Predicted interface between a heavy/light antibody Fv and a DUF5679 domain-containing protein

The most distinctive residue of this site is a tyrosine near the target's C-terminal end. It sits on a strand whose backbone is open to pairing, and it offers an aromatic ring in a neighborhood rich in lysine and arginine. The target is a DUF5679 domain-containing protein, and the binder is an antibody Fv. Complexes and binding effects alike were judged in silico, from how a model rated each interface; nothing was measured.

Target sequence: MNEPTPSGPAPTQPSPVMGYCVKCREKRTMKDAKEVTMPGKGGERRAMKGVCEKCGTGMYRILGKK

Starting design, heavy and light chains: VH: QVQLQESGPGLVKPSETLSLTCTVSGGSSDDGAYFVGWIRQPPGKGLEWIGSIFSVGDIYYNPSLKSRVTISVDTSKNQFSLKMNSMTAADTAVYYCARGRLPFIEGIITLGNNQFDYWGQGTLVTVSS VL: QSALTQPPSVSGAPGQRVAISCTGSSANIGAGNYVHWYQQLPRTAPKLLIYGNNKRPSGVPDRFSGSQSGTSASLVITGLQPEDEADYFCQSDDDSDNALVFGTGTKVTVL

The predicted pose of the binder on its target:
């Protein structure tokens, strides 16, 4: 039986960014997520920018200010 | 209450560039999830979407107009601009700016299914020599 | 970019029911994109009347209702009033172009 030998802590996988997609009307995983800076009145905001895994509409998860 | 007002010249010569400004006032500081669109209506005809700019930074244009349209924002003045090059008589229309809210649910802003819930009064632009 | 197709006009007497169709394609309404409706009174800007297929903004009477099925949508006005005489436009996303499309417009005449 061939099974991988763990050599330490399991590799950390990024947690999927999930959110409600209003086009699908369902919670979806954000595909191609990357951190960006977006404009705001109180200064720049950090966000995860991606697209809905199913329908491709743009999705942004707002992170705290930096 | 959100208010929009278009401003710019009412007369443009053929081949010249139209430049319009939309000033958005009112609303709250938590209106970080919104978009502004430009829509035109030739006299006696229907509505044509020109393009939209989203508070998150994305800009989308009507593919038939994209080669000669630029939309931008000056966030310090809350002013949105439309420039349209190479104007012709076919571009004579009432030009509207309009705004809608983006859904913001559980920390997620979704682009799409955009409705315009606030409209400016419109400004007539005539293209004539 | 194609427009959504609407009848050019419909008419009814006060108190009657009128329906306005909005026909799209698999790239817009048929993709499951919401349909929004606008009322434009003479010489005024459009006003949001129905959003998300069937929801009314605050202040819109319940005699206005919307529905969507397949590649088409419908706006129904019951209890038609003289002040309902206006142009009506549908709107949806078009996924083929990442664009918005409006319907061709329908003039409602109150007899």
């Amino acid at each position: 039986m061939n099974e991988p030998t763990p050599s330490g802590p399991a590799p950390t996988q990024p947690s999927p960014v999930m959110g409600y997609c209003v086009k699908c009307r369902e919670k979806r995983t954000m595909k191609d997520a990357k951190e960006v800076t977006m404009p705001g009145k109180g200064g720049e905001r950090r966000a995860m920018k991606g697209v809905c895994e199913k329908c491709g509409t743009g999705m942004y998860r707002i992170l705290g200010k930096k | 209450q959100v208010q929009l007002q278009e401003s710019g010249p009412g007369l443009v010569k053929p081949s010249e560039t139209l430049s319009l400004t939309c000033t958005v006032s009112g609303g709250s500081s938590d209106d970080g999830a919104y978009f502004v669109g430009w829509i035109r209506q030739p006299p006696g005809k229907g509505l044509e979407w020109i393009g939209s700019i989203f508070s998150v930074g994305d800009i989308y244009y009507n593919p038939s107009l994209k080669s000669r349209v630029t939309i931008s924002v000056d966030t310090s003045k809350n002013q949105f601009s439309l420039k349209m090059n190479s104007m012709t008589a076919a571009d004579t229309a009432v030009y509207y700016c309009a705004r809608g809210r983006l859904p913001f649910i559980e920390g997620i802003i979704t682009l799409g299914n955009n409705q315009f819930d606030y409209w400016g009064q419109g400004t007539l632009v005539t293209v004539s020599s | 970019q194609s427009a959504l197709t609407q009848p050019p006009s419909v008419s009814g007497a006060p108190g009657q029911r009128v329906a306005i169709s909005c026909t799209g394609s698999s790239a817009n309404i048929g993709a499951g994109n919401y349909v929004h409706w606008y009322q434009q009174l003479p010489r005024t800007a459009p006003k949001l009347l129905i959003y998300g297929n069937n929801k009314r903004p605050s202040g819109v009477p319940d005699r206005f209702s919307g529905s969507q099925s397949g590649t088409s949508a419908s706006l129904v006005i019951t209890g038609l009033q003289p002040e309902d005489e206006a142009d009506y436009f549908c709107q949806s996303d078009d996924d083929s172009d990442n664009a918005l499309v409006f319907g061709t417009g329908t003039k409602v005449t109150v007899l």

Residues were numbered sequentially along each chain. The tyrosine is target Y60. In the starting model, heavy I109 paired with it backbone to backbone, while heavy V56 and L111 lay against it and heavy D58 hydrogen-bonded to it. Heavy G107 and L111 made further backbone pairings, with target I62 and G58. Around this core, heavy D58 formed a salt bridge with K49, heavy E106 with K27, and light D93 and D95 with K23. Each trial below altered the running best, which at first was the starting design.

1. Trial 1 combined heavy V56N with light Y34N. Heavy V56, in CDR-H2, rested against target M38 and Y60; light Y34, in CDR-L1, stacked against R25 and hydrogen-bonded to it. The double swap was a far poorer predicted binder, and the running best stood. The model gave no dependable placement, so new contacts could not be read. Both swaps exchanged a larger nonpolar or aromatic surface for a small polar amide, which probably suited these contacts less well.

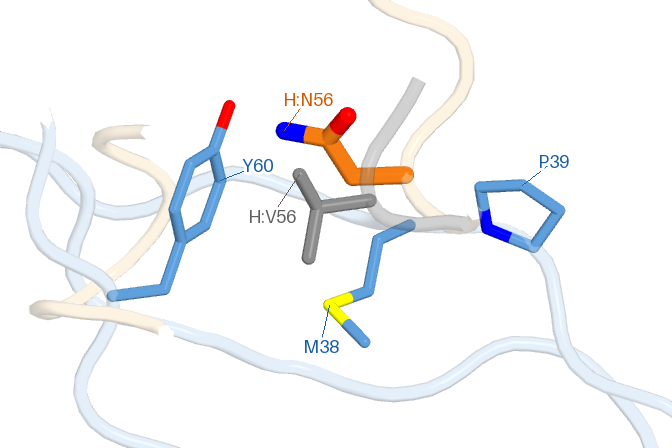
Heavy V56N (orange) over the old valine (gray), laid onto the earlier design's pose, with target M38, P39 and Y60 in blue. Each close-up shows one of several predicted models, with close polar atoms joined by dashes; some don't hold up in repeat predictions, and the text doesn't count them.

2. Trial 2 paired heavy G107R with heavy L111Q, both in CDR-H3. G107 hydrogen-bonded backbone to backbone with target I62; L111 did the same with G58 and also covered G58 and Y60. Together the swaps were expected to hurt badly, and neither was kept. No trustworthy pose emerged. A likely factor was the long, charged side chain placed where glycine had none, though the trial could not separate the two swaps.

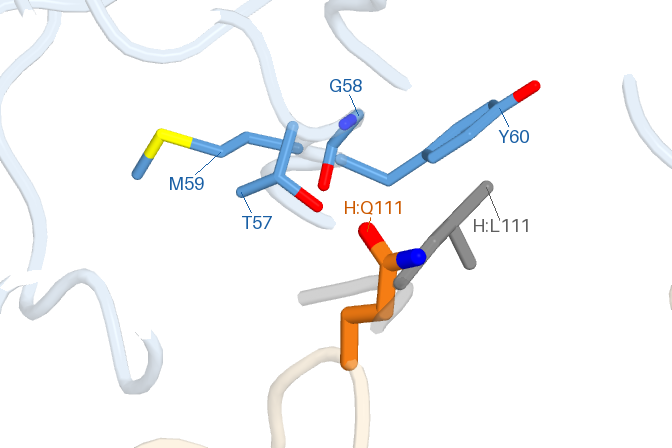
Heavy L111Q, laid onto the earlier design's pose, with target T57, G58, M59 and Y60.

3. Trial 3 made heavy T110S/G112Y. T110 hydrogen-bonded to the backbone of target Y20 and touched V22, while G112 had only slight contact with V22, K23 and T57. This pair was a better predicted binder and became the running best. S110 stayed against V22, although its hydrogen bond was absent from this model. Y112 now lay against V22 and K23, and the added aromatic surface may have contributed to the gain.

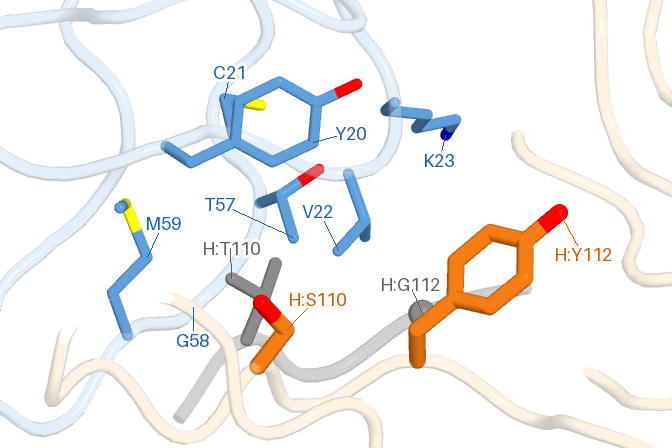
Heavy T110S and G112Y, with target Y20, C21, V22, K23, T57, G58 and M59.

4. In trial 4, heavy L111H was joined to heavy Y112D. L111 still paired with the backbone of target G58 and covered Y60, and the newly gained Y112 touched V22 and K23. The result was a far poorer predicted binder, so both residues stayed as they were. The prediction was too uncertain to show new contacts. Aspartate's charge is opposite to that of K23, but it lacks tyrosine's broad ring, and that loss may have mattered.

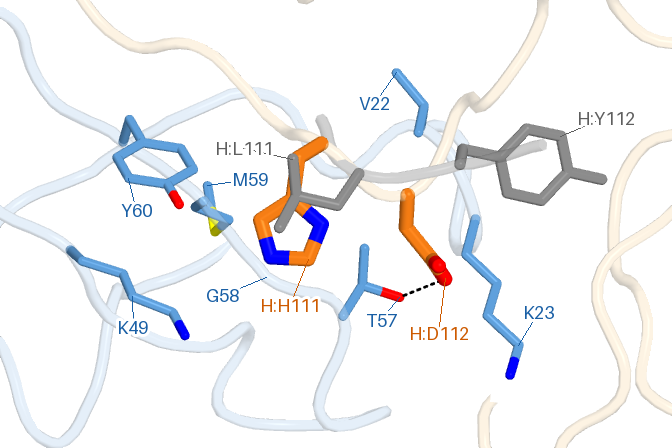
Heavy L111H and Y112D, with target V22, K23, K49, T57, G58, M59 and Y60.

5. Trial 5 tested heavy G107R/L111I. As before, G107 paired with the backbone of target I62, and L111 paired with G58 while resting on G58 and Y60. These swaps were expected to hurt severely, and the running best was unchanged. This time the contacts were readable: R107 leaned on I62 and I111 on G58, but both backbone pairings and the contact with Y60 were gone. Isoleucine is as greasy as leucine but branches differently, so hydrophobicity alone was probably not enough.

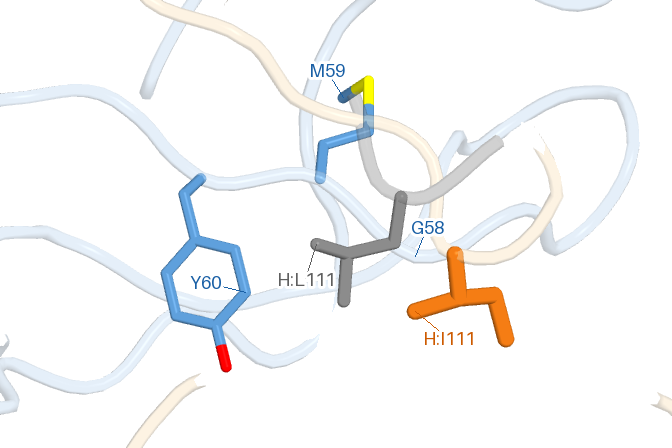
Heavy L111I, with target G58, M59 and Y60.

6. Trial 6 put heavy D31F, in CDR-H1, alongside heavy G107T. D31 made only marginal contact with target R45, whereas G107 held its backbone pairing with I62. Predicted binding became far poorer, and neither swap was carried forward. The modelled placement was unreliable. Threonine's branched side chain may have crowded a position occupied by glycine, but a contribution from F31 could not be excluded.

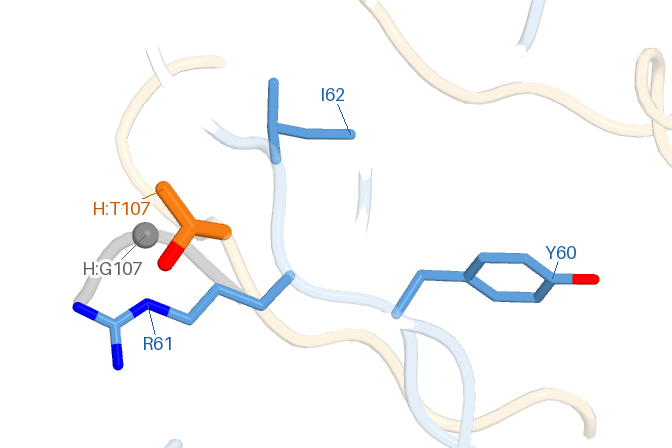
Heavy G107T, with target Y60, R61 and I62.

7. Trial 7 brought together heavy I105V and heavy G107S. I105 sat against the ring of target Y20, and G107 paired with I62 through its backbone. Although both changes were small, the double swap was a far poorer predicted binder, and the running best remained. The new contacts could not be resolved. Valine offers less surface than isoleucine, and serine adds a side chain where there was none; either could have contributed.

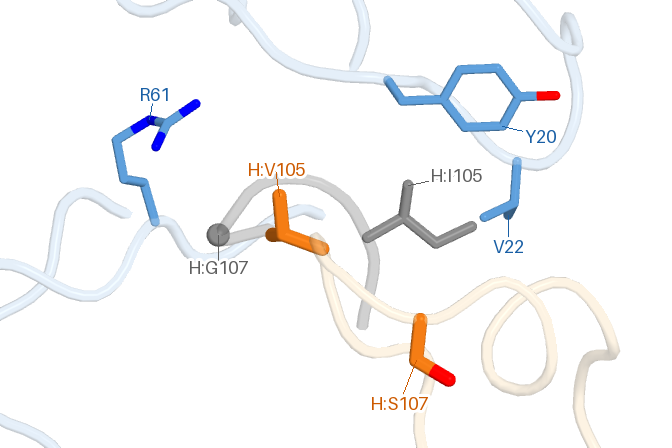
Heavy I105V and G107S, laid onto the earlier design's pose, with target Y20, V22 and R61.

8. Trial 8 introduced two prolines, heavy I109P/L111P. I109 paired with the backbone of target Y60 and touched I62; L111 paired with G58 and covered Y60. The prolines were expected to hurt greatly, and they were not retained. No firm pose was obtained. Proline has no backbone N–H and a restricted backbone, so it was probably a poor fit for a loop that relied on backbone pairing.

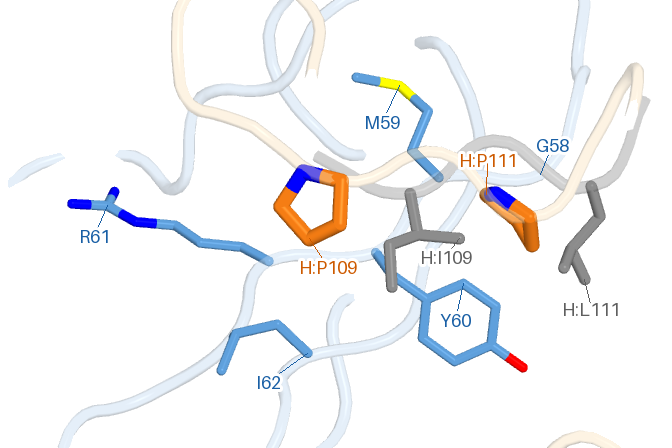
Heavy L111P and I109P, with target G58, M59, Y60, R61 and I62.

9. Trial 9 changed both chains, with heavy I109T and light Y34L. I109 paired with target Y60 and rested on I62, while Y34 stacked on R25 and hydrogen-bonded to it. The combination proved a far poorer predicted binder, leaving the running best in place. Its interface was not predicted clearly enough to interpret. Leucine keeps some bulk but has neither tyrosine's ring nor its hydroxyl, which may have weakened the match to R25.

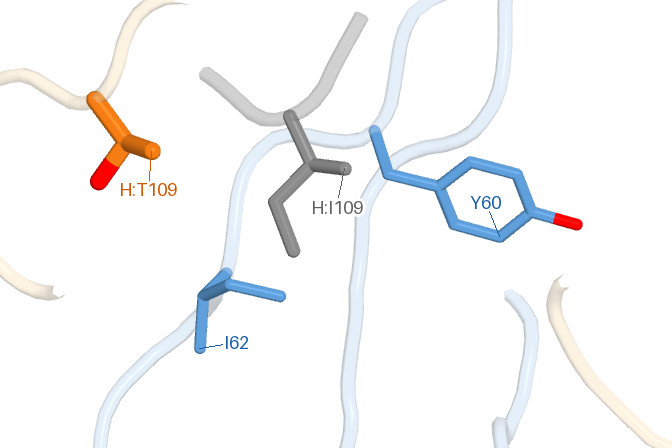
Heavy I109T, laid onto the earlier design's pose, with target Y60 and I62.

10. Trial 10 swapped heavy V56P and heavy I108P. V56 lay against target M38 and Y60; I108, in CDR-H3, covered G19, M59 and R61. Both swaps were dropped, because the pair was expected to hurt strongly. The binder adopted a different pose, in which P56 only grazed T37 and P108 had no lasting contact with the target. Proline's rigidity may have altered the loops, though which swap moved the binder was unclear.

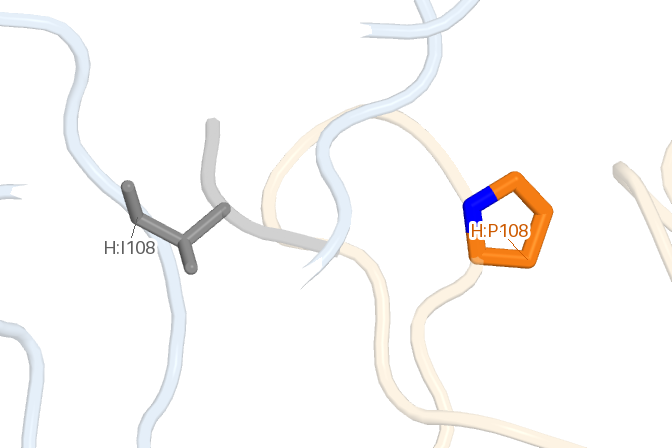
Heavy I108P, with the old binder laid onto the new pose; no target residue was close enough to be drawn.

11. Trial 11 joined heavy D58H to heavy I108F. D58 formed a salt bridge with target K49 and a hydrogen bond with Y60, and I108 filled the area by G19, M59 and R61. This was again a far poorer predicted binder, and the running best was kept. The model left the new contacts undefined. Histidine lacks aspartate's negative charge, so losing the attraction to K49 was one plausible cause; the bulkier phenylalanine could not be ruled out.

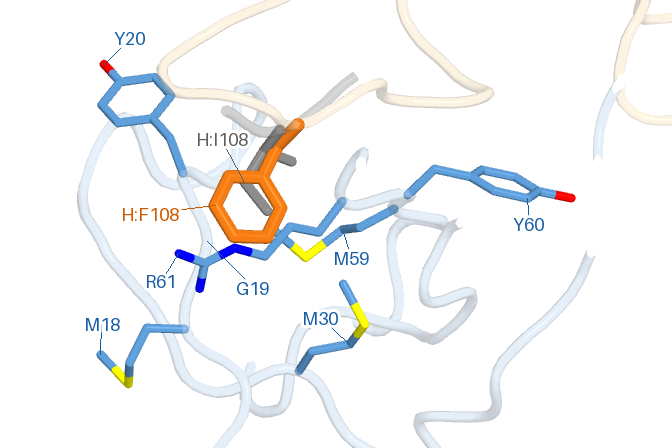
Heavy I108F, with target M18, G19, Y20, M30, M59, Y60 and R61.

12. Trial 12 consisted of heavy I105E and heavy L111V. I105 rested on target Y20, and L111 paired with G58 and covered Y60. Together they were expected to hurt badly, so the earlier residues were retained. The pose could not be relied on. Glutamate put a charge where a greasy side chain had met an aromatic ring, a probable mismatch, while valine was smaller than leucine.

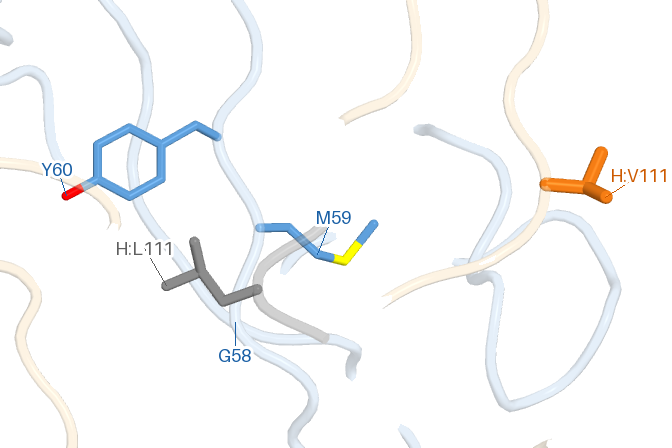
Heavy L111V, laid onto the earlier design's pose, with target G58, M59 and Y60.

13. Trial 13 replaced neighbors with heavy E106T/G107N. In the running best, E106 had only light contact with target Y20, K27 and R61, and G107 kept its backbone pairing with I62. The outcome was a far poorer predicted binder, and nothing was carried forward. Contacts were again too uncertain to read. Asparagine, like the other replacements at 107, added a side chain to glycine's position, though the loss of negative charge near K27 may also have counted.

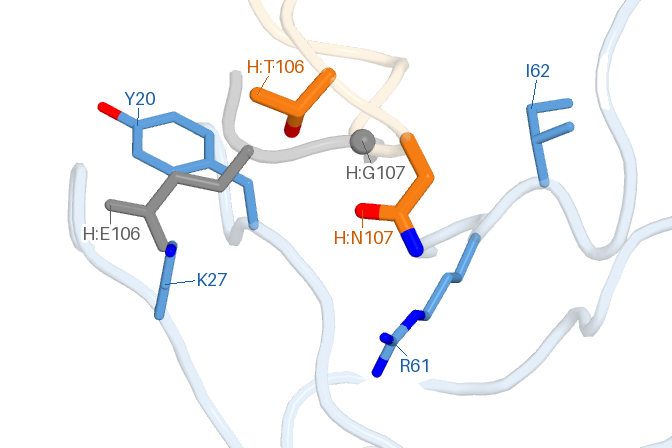
Heavy G107N and E106T, with target Y20, K27, R61 and I62.

14. Trial 14 combined heavy I108T with light A31G. I108 covered target G19, M59 and R61, while light A31 had no lasting contact. The pair was a better predicted binder, and both swaps entered the running best. T108 touched G19, Y20 and M59 and hydrogen-bonded to the backbone of Y20; heavy E106 now lay against Y20, while heavy I109 lost its contact with I62. G31 merely brushed K23. Threonine's hydroxyl, able to form that hydrogen bond, was a likely contributor.

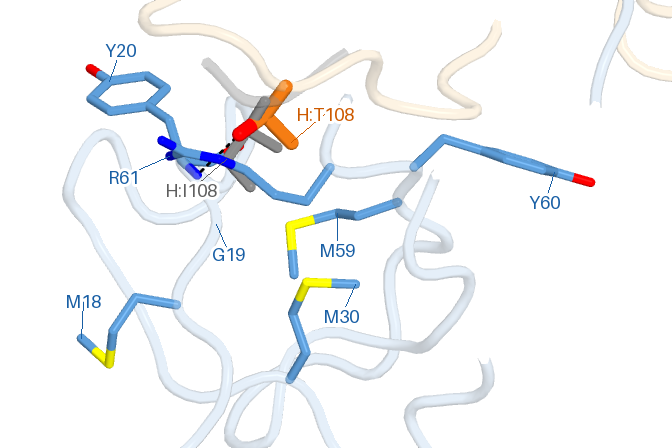
Heavy I108T, with target M18, G19, Y20, M30, M59, Y60 and R61.

15. Trial 15 made heavy A33P/S110N. A33, in CDR-H1, had no steady contact with the target; S110 touched V22 and, in this model, hydrogen-bonded to the backbone of Y20 and V22. The double swap was a better predicted binder and replaced the running best. P33 still made no steady contact, and N110 kept the contacts of S110. The listed contacts therefore did not explain the gain.

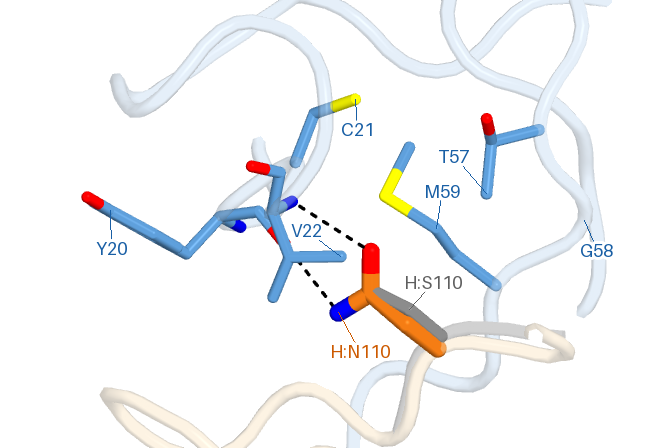
Heavy S110N, with target Y20, C21, V22, T57, G58 and M59.

The design from trial 15 was the overall best, and a far better predicted binder than the start. It carried heavy A33P, I108T, T110N and G112Y, with light A31G.

Final design, heavy and light chains: VH: QVQLQESGPGLVKPSETLSLTCTVSGGSSDDGPYFVGWIRQPPGKGLEWIGSIFSVGDIYYNPSLKSRVTISVDTSKNQFSLKMNSMTAADTAVYYCARGRLPFIEGTINLYNNQFDYWGQGTLVTVSS VL: QSALTQPPSVSGAPGQRVAISCTGSSANIGGGNYVHWYQQLPRTAPKLLIYGNNKRPSGVPDRFSGSQSGTSASLVITGLQPEDEADYFCQSDDDSDNALVFGTGTKVTVL

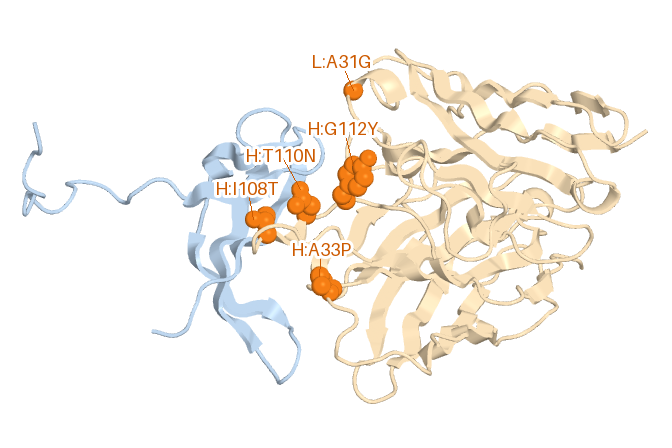
The whole final complex, with the target in pale blue, the binder in pale orange, and side chains that differ from the start as orange spheres.

What the predictions favored was a CDR-H3 that paired with the target's backbone and placed suitable side chains around Y20, V22 and Y60. Heavy G107 was best left as glycine: arginine, threonine, serine and asparagine all appeared in far poorer designs, though always beside another swap. Heavy L111 was best left as leucine, since polar residues, proline and even isoleucine or valine accompanied losses. Heavy I109 favored isoleucine over proline or threonine, and heavy I105 favored isoleucine over valine or glutamate, with the same caution about paired swaps.

Other positions welcomed polarity or aromatic surface. At heavy 108, threonine appeared in a gain, while proline and phenylalanine appeared in losses. At heavy 110, a small polar side chain able to reach the backbone of Y20 and V22 was favored, and at heavy 112 a tyrosine beside V22 and K23. Keeping heavy V56 against Y60, light Y34 against R25, and acidic residues at heavy 58 and 106 near K49 and K27 was also the safer course. Light D95, facing K23, was never tested. Least favored were side chains at G107, prolines within the pairing stretch of CDR-H3, and loss of negative charge opposite the target's lysines.